Fitting a helical minibinder to an acyl carrier protein

One conserved serine gives an acyl carrier protein its job, anchoring the arm that holds a growing acyl chain. Our target is an acyl carrier protein from Hyphomicrobiales, and that serine lies at the edge of the site, beside hydrophobic side chains ringed by acidic ones. Every structure and outcome here is a computed prediction, untested in the lab.

The target sequence: MNDVPTVTLDAVREWMIGYVSSTLEIPREVAAPDATFDTYGLDSAEGVIMAGVIEEEFGIEIDPAVFFEDPTINGVAAVVVRLRREQTGG

The starting binder, 67 residues long: QEEEEAARRARRRRRILRIIKAAARVLRYYDRAARSGDGDDAEDYLEFLSRLFTELLELLERELARR

In silico complex, binder last:
């Protein structure tokens, strides 16, 4: 009955790669998951905008300071999975 | 063609809304932090949020100026 989709690390990483690639108009392989956002040109304003889109996409609330603690796709994806578990039980 | 123009308008509107929503979120976090009023960390955090808000407003101005 409660068949709510689980948010996985891989799903968040793939979503973020797609978002960054589309938003910055760069190839997906340039948005390396372990590279810091500034490496491929995602500045803090774009990062905060992305954080807001992530909040809506994954049903969570992200403190901007927490979002920028590890400003990589890998780092943010781990935060998203953690917050999803904490805030929604899923 | 008309489909391409409609798609472009939709993307621009969506981006403007995302910027506005981001600014509103930054204000909300600012208000929460200002009300908790805890120590030296709060002052640095409030300054960080103020800079983000300013950057978002500058970006919004640029997007609104586009045709």
């Amino acid at each position: 009955m409660n068949d709510v989709p689980t948010v996985t690390l891989d799903a968040v990483r793939e979503w973020m790669i797609g978002y960054v690639s589309s938003t910055l108009e760069i190839p997906r392989e340039v948005a390396a998951p372990d590279a810091t956002f500034d490496t491929y040109g995602l500045d803090s304003a774009e990062g905060v905008i992305m954080a807001g889109v992530i909040e809506e996409e994954f049903g969570i609330e992200i403190d901007p300071a927490v979002f920028f603690e590890d400003p990589t796709i890998n780092g943010v994806a781990a935060v998203v999975v953690r917050l999803r578990r904490e805030q929604t039980g899923g | 063609q008309e489909e391409e123009e409609a798609a472009r308008r939709a993307r621009r509107r969506r981006r403007i809304l995302r910027i506005i929503k981001a600014a509103a979120r930054v204000l909300r976090y600012y208000d929460r932090a200002a009300r908790s009023g805890d120590g030296d960390d709060a002052e640095d955090y409030l300054e960080f949020l103020s800079r983000l808000f300013t950057e978002l407003l500058e970006l919004l101005e640029r997007e609104l100026a586009r045709r």

The binder lays two helices on the site. I19 and A22 of the first and F48, L49, L52 and L56 of the second cover a patch that includes the target's V48, I49, P64 and F68. Around it, the binder's R15, K21 and R25 form salt bridges with the target's E46, E56 and E55. Each mutant is built from the best design so far and compared with it. Changes are always in the binder.

The first mutant, F48M with E55F, scores below the starting design. M48 keeps the phenylalanine's contacts with the target's P64 and F68 and adds V48 and A65. The binder's E55 hardly reaches the target, whereas F55 lies on its A45, E46 and I49. Both look like gains, so the local contacts do not explain the drop, though the binder's Y45 and L56 lose some packing. The starting design stays.

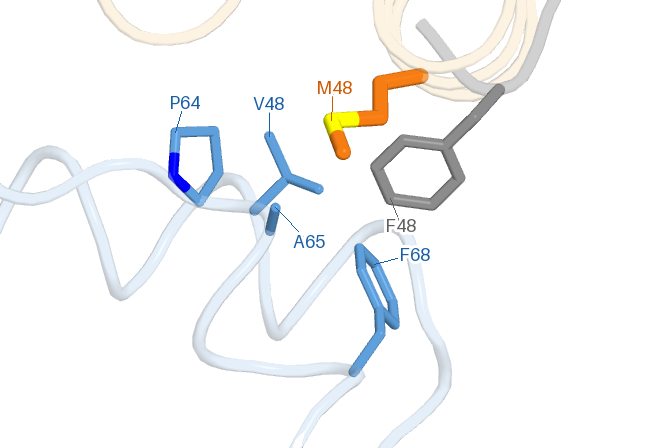
F48M near the target's V48, P64, A65 and F68, with the old side chain gray, the new one orange and target residues blue. Throughout, dashed lines are the polar contacts of just the one model drawn; the text follows the consensus of the predictions, so the two can differ.

A7Y with R51M scores above the starting design and becomes the best design so far. Neither old residue has a steady contact. M51 now rests on the target's S44, the conserved serine, and on A45, while Y7 only grazes its E25. The binder's R11 also gains hydrogen bonds to the backbone of the target's S22 and T23. The broader footprint probably helps, but neither change can be credited alone.

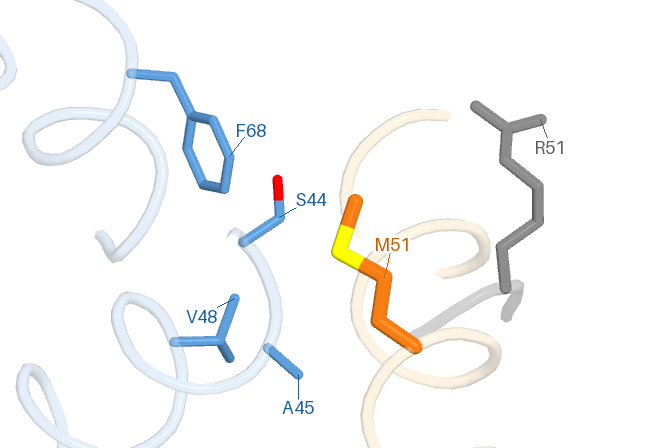
R51M beside the target's S44, A45, V48 and F68.

The pair R32Y and F48L scores far below the best design so far and is dropped. R32 forms a salt bridge with the target's E61, and tyrosine finds nothing to replace it. F48 here spans the target's V48, P64, A65 and F68, but leucine reaches only S44 and V48. Uncovering that hydrophobic surface is a plausible cost, on top of the lost charge pair.

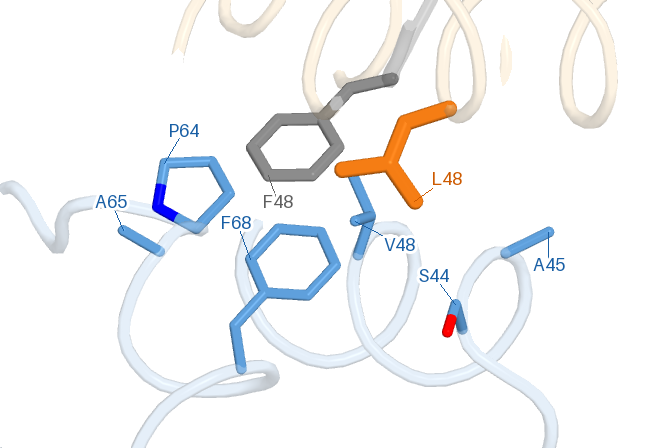
F48L with the target's V48, P64, A65 and F68.

Together, I19T, Y29F and F48M score above the best design so far, and all are carried forward. T19 sits on the target's I49 as isoleucine did, and M48 covers the same residues as phenylalanine. Without its hydroxyl, position 29 gives up hydrogen bonds to the target's E55 and I62 backbone, and the ring lies along E61, D63 and P64. The binder's A22 regains contact with the target's I49. The source of the gain is unclear, but F48M has now appeared in both a loss and a win.

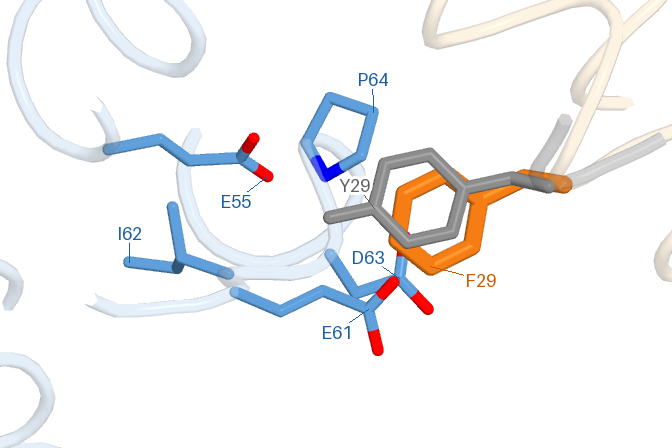
Y29F beside the target's E55, E61, I62, D63 and P64.

With R11Q and R25F, the mutant scores below the best design so far and is set aside. R11 bonds to the backbone of the target's S22 and T23 and pairs with its E25, while glutamine holds none of these. The binder's R25 trades salt bridges to the target's E55 and E56 for a ring against A51, G52, E55 and P64. Removing two positive charges from an acidic rim likely outweighs the added packing.

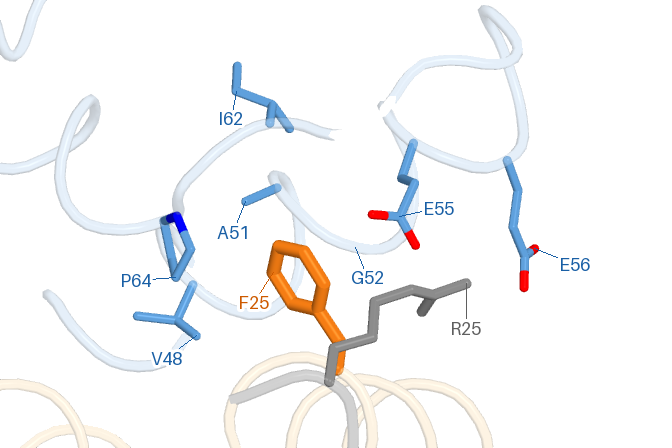
R25F among the target's A51, G52, E55, E56 and P64.

R15M and E55F make a mutant that scores above the best design so far and replaces it. Position 15 gives up its salt bridge with the target's E46 and packs on I49 instead. F55 covers the target's A45, E46 and I49, where glutamate made only glancing contact. The pair may work by burying I49 while taking a negative charge away from an acidic surface. E55F was also in the first mutant, so its value may depend on its surroundings.

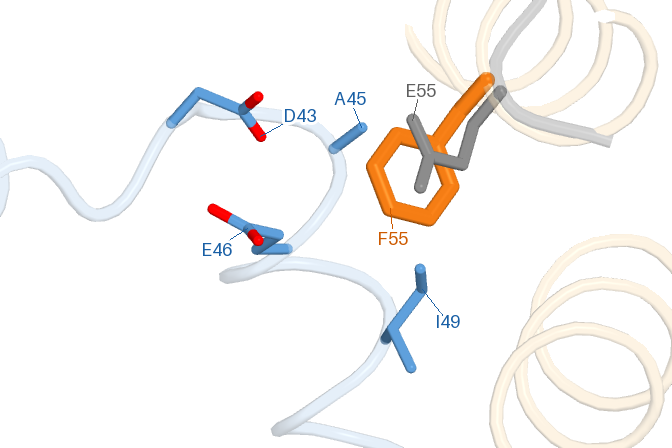
E55F over the target's D43, A45, E46 and I49.

R8Q plus R11K scores about level with the best design so far, which stays. The binder's R8 has a salt bridge to the target's E25, and glutamine turns this into a hydrogen bond. K11 retains arginine's bonds to the backbone of the target's S22 and T23, along with its salt bridge to E25. Lysine appears able to do the same job here.

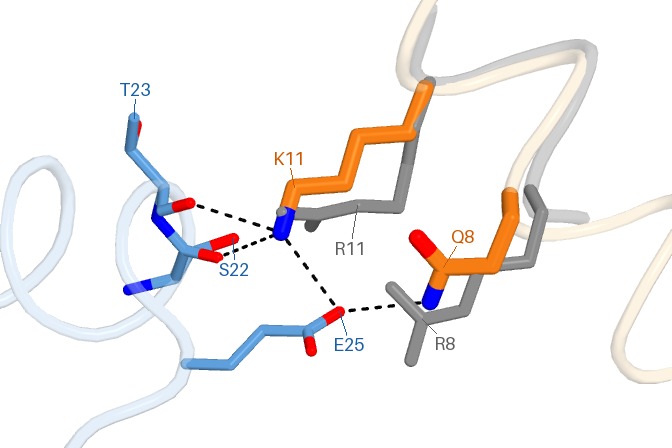
R11K and R8Q facing the target's S22, T23 and E25.

R25I with F55K also scores about even and is not kept. I25 still packs on the target's G52 and E55 but cannot form arginine's salt bridge. K55 leaves the target's I49, stays on A45 and pairs with D43 and E46. Either both changes are tolerated, or the new charge pairs make up for the lost one.

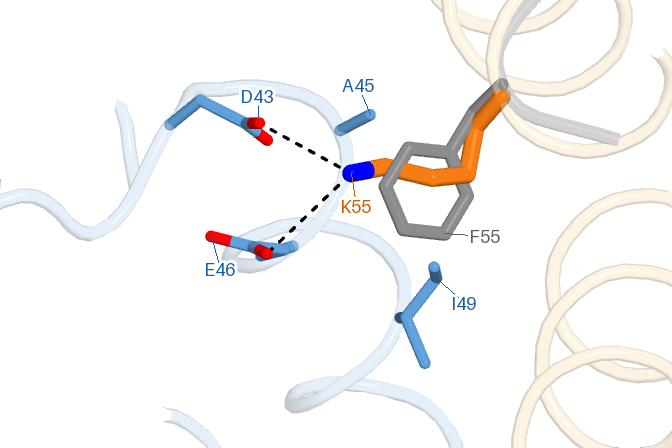
F55K near the target's D43, A45, E46 and I49.

Combining E5D, R8Q and R11K makes no clear difference, and the design stays as it is. Position 5 has no steady target contact as either acid. Q8 again hydrogen bonds to the target's E25, and K11 again preserves arginine's polar contacts. Since that pair is neutral on its own, E5D seems neutral too.

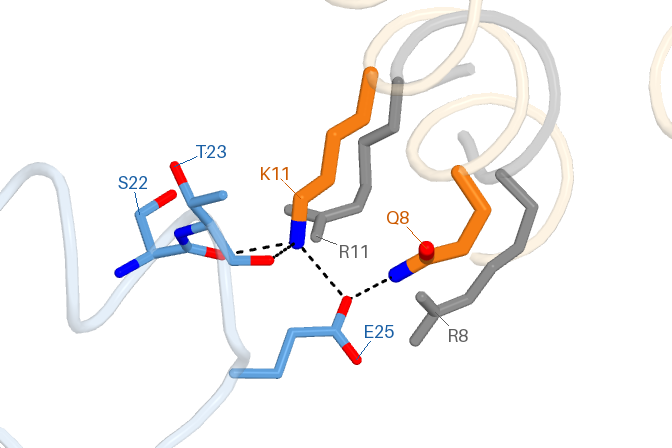
R11K and R8Q with the target's S22, T23 and E25.

For R8Q with D31R, the result is another tie, and neither is adopted. Q8 swaps the salt bridge to the target's E25 for a hydrogen bond, and position 31 stays clear of the target before and after. Extra positive charge away from the interface brings no evident benefit, even against this acidic protein.

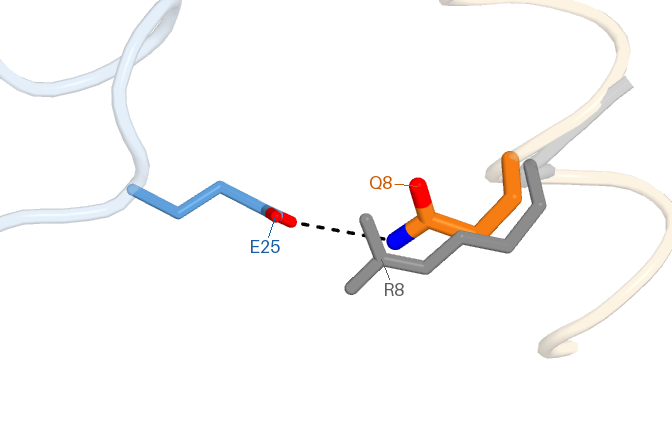
R8Q next to the target's E25.

R8Q and F29L score neither above nor below the best design so far, so it stands. Q8 behaves as before. Where F29 runs along the target's E61, I62, D63 and P64, the smaller leucine touches only P64, and the binder's R32 loses its salt bridge to E61. That so little follows suggests the proline may be the contact that counts at position 29.

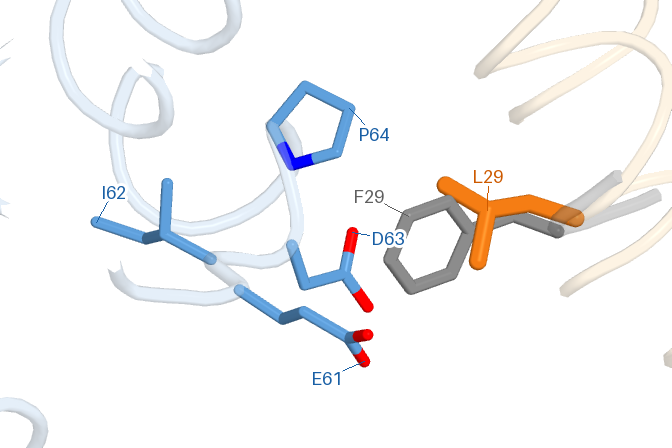
F29L beside the target's E61, I62, D63 and P64.

The mutant carrying R8M, M48R and L52K scores far below the best design so far and is discarded. It has no reliable predicted pose, so only the old contacts can be read. R8 pairs with the target's E25, M48 covers V48, P64, A65 and F68, and L52 sits on V48 and I49. The likeliest trouble is putting two charged side chains into the hydrophobic center, where they would shed water with few partners to compensate.

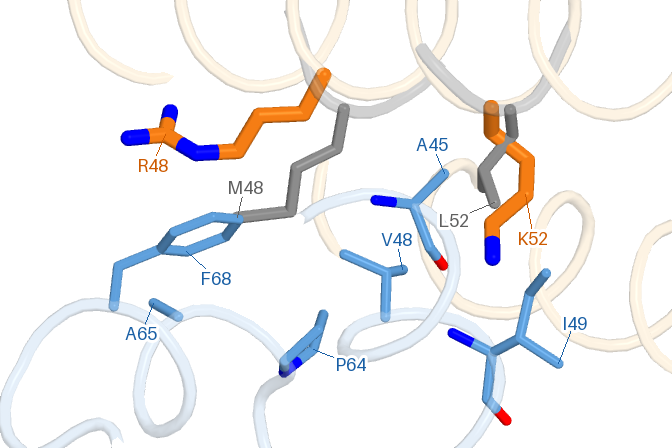
M48R and L52K overlaid on the earlier pose, near the target's V48, I49, P64 and F68.

R11K, L27T and F29L leave the score essentially unchanged and are not carried forward. K11 keeps arginine's hold on the target's S22, T23 and E25, and position 27 has no steady contact either way. L29 once more retreats to the target's P64, with the bridge from the binder's R32 to E61 gone. That bridge looks dispensable in this design.

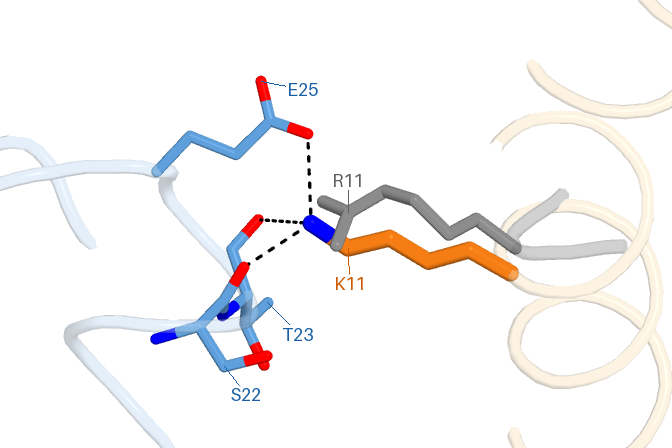
R11K against the target's S22, T23 and E25.

R25I, Y45K and F55T together score far below the best design so far, which is retained. I25 loses the salt bridge to the target's E55. Y45 packs and hydrogen bonds on the target's D63, but lysine makes no steady contact despite its complementary charge. T55 keeps only the target's A45. The whole binder shifts, and its R8 and R11 lose polar contacts with the target's S22, T23 and E25. R25I was tolerated alongside K55, so suspicion falls on the other changes or on the combination.

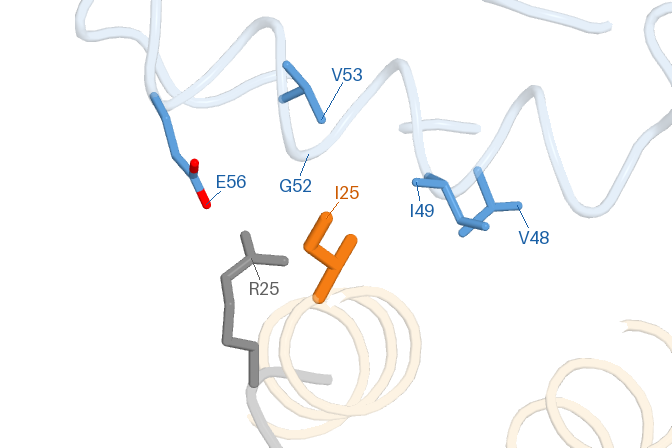
R25I near the target's V48, I49, G52, V53 and E56.

F29Y with E47G scores on a par with the best design so far and is passed over. Tyrosine restores hydrogen bonds to the target's E55 and I62 backbone while staying on D63 and P64. Position 47 has no steady target contact before or after. The tie hints that removing this hydroxyl was not what drove the earlier gain.

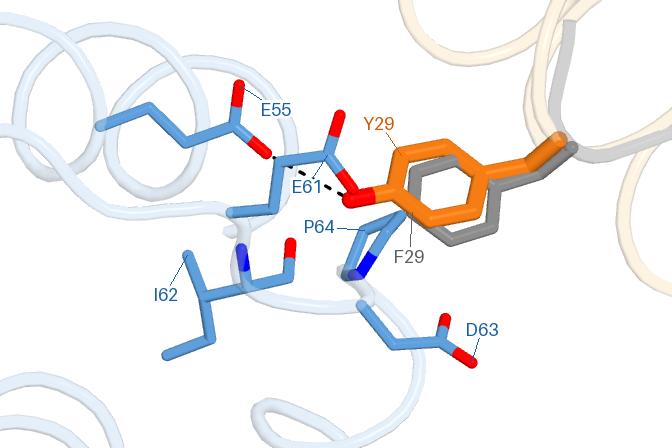
F29Y with the target's E55, I62, D63 and P64.

R18E and R25Q score below the best design so far, and both are dropped. Position 18 packs on the target's V53 either way. Q25 replaces the salt bridge with hydrogen bonds to the target's E55 and the backbone of G52 and I62. The contacts look rich, but the binder loses two positive charges and gains a negative one, which probably suits this acidic surface poorly.

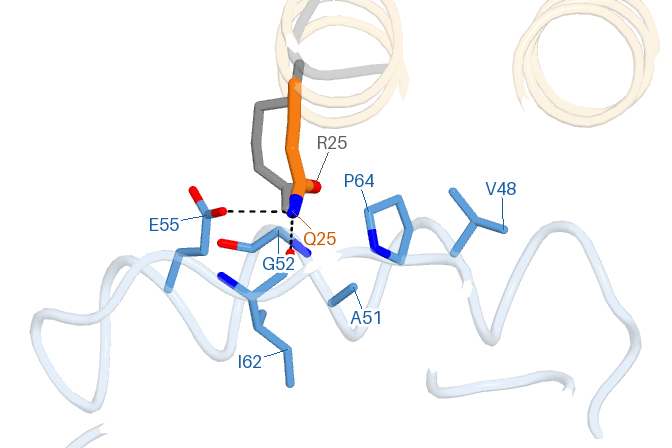
R25Q among the target's A51, G52, E55 and I62.

With R8K, M15F and R25T, the mutant scores far below the best design so far and is rejected. The prediction settles on no trustworthy pose. Beforehand, R8 pairs with the target's E25, M15 packs on I49, and R25 lies on G52 and pairs with E55. Position 8 tolerates glutamine, so lysine is an unlikely culprit. A rigid ring at 15 or a short, branched threonine at 25 may fit badly, but the cause is unresolved.

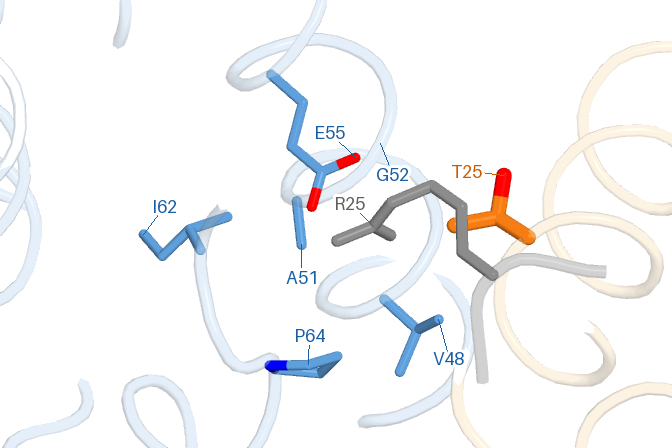
R25T near the target's G52, E55, I62 and P64.

F29L with F55R scores about the same as the best design so far and is not kept. L29 again touches only the target's P64, and the binder's R32 lets go of E61. R55 leaves the target's I49 but lies on A45 and E46 and forms salt bridges with D43 and E46. Position 55 seems to straddle a boundary, where hydrophobic packing and charge pairing serve about equally.

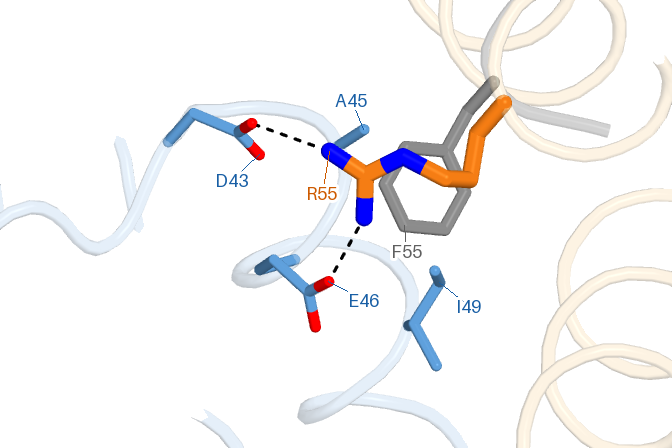
F55R beside the target's D43, A45, E46 and I49.

The best design overall carries A7Y, R15M, I19T, Y29F, F48M, R51M and E55F. It scores far above the start, and its interface is predicted with confidence.

The final sequence: QEEEEAYRRARRRRMILRTIKAAARVLRFYDRAARSGDGDDAEDYLEMLSMLFTFLLELLERELARR

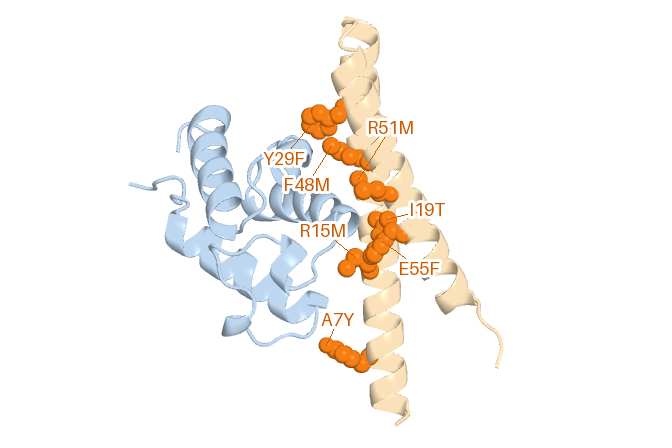
The final complex, with the target pale blue, the binder pale orange and side chains that differ from the start as orange spheres.

The predictions favor a binder that covers this target's hydrophobic center with uncharged side chains. Binder position 48 takes methionine or phenylalanine, reaching the target's V48, P64, A65 and F68. The binder's M15, T19, A22 and L52 surround the target's I49, while M51 covers S44 and F68. Position 29 accepts phenylalanine, tyrosine or leucine on the target's P64, and Y45 holds its D63.

At the rim, the predictions favor positive charge with a partner in reach: arginine or lysine at binder position 11 for the target's S22, T23 and E25, and arginine at 25 for its E55. Position 55 takes a large side chain, either phenylalanine or a lysine or arginine that reaches the target's D43 and E46. The things to avoid, all inferred from combined changes, are charges at binder positions 48 and 52, shorter side chains at 48 and 55, losing Y45, and stripping several positive charges from the rim at once.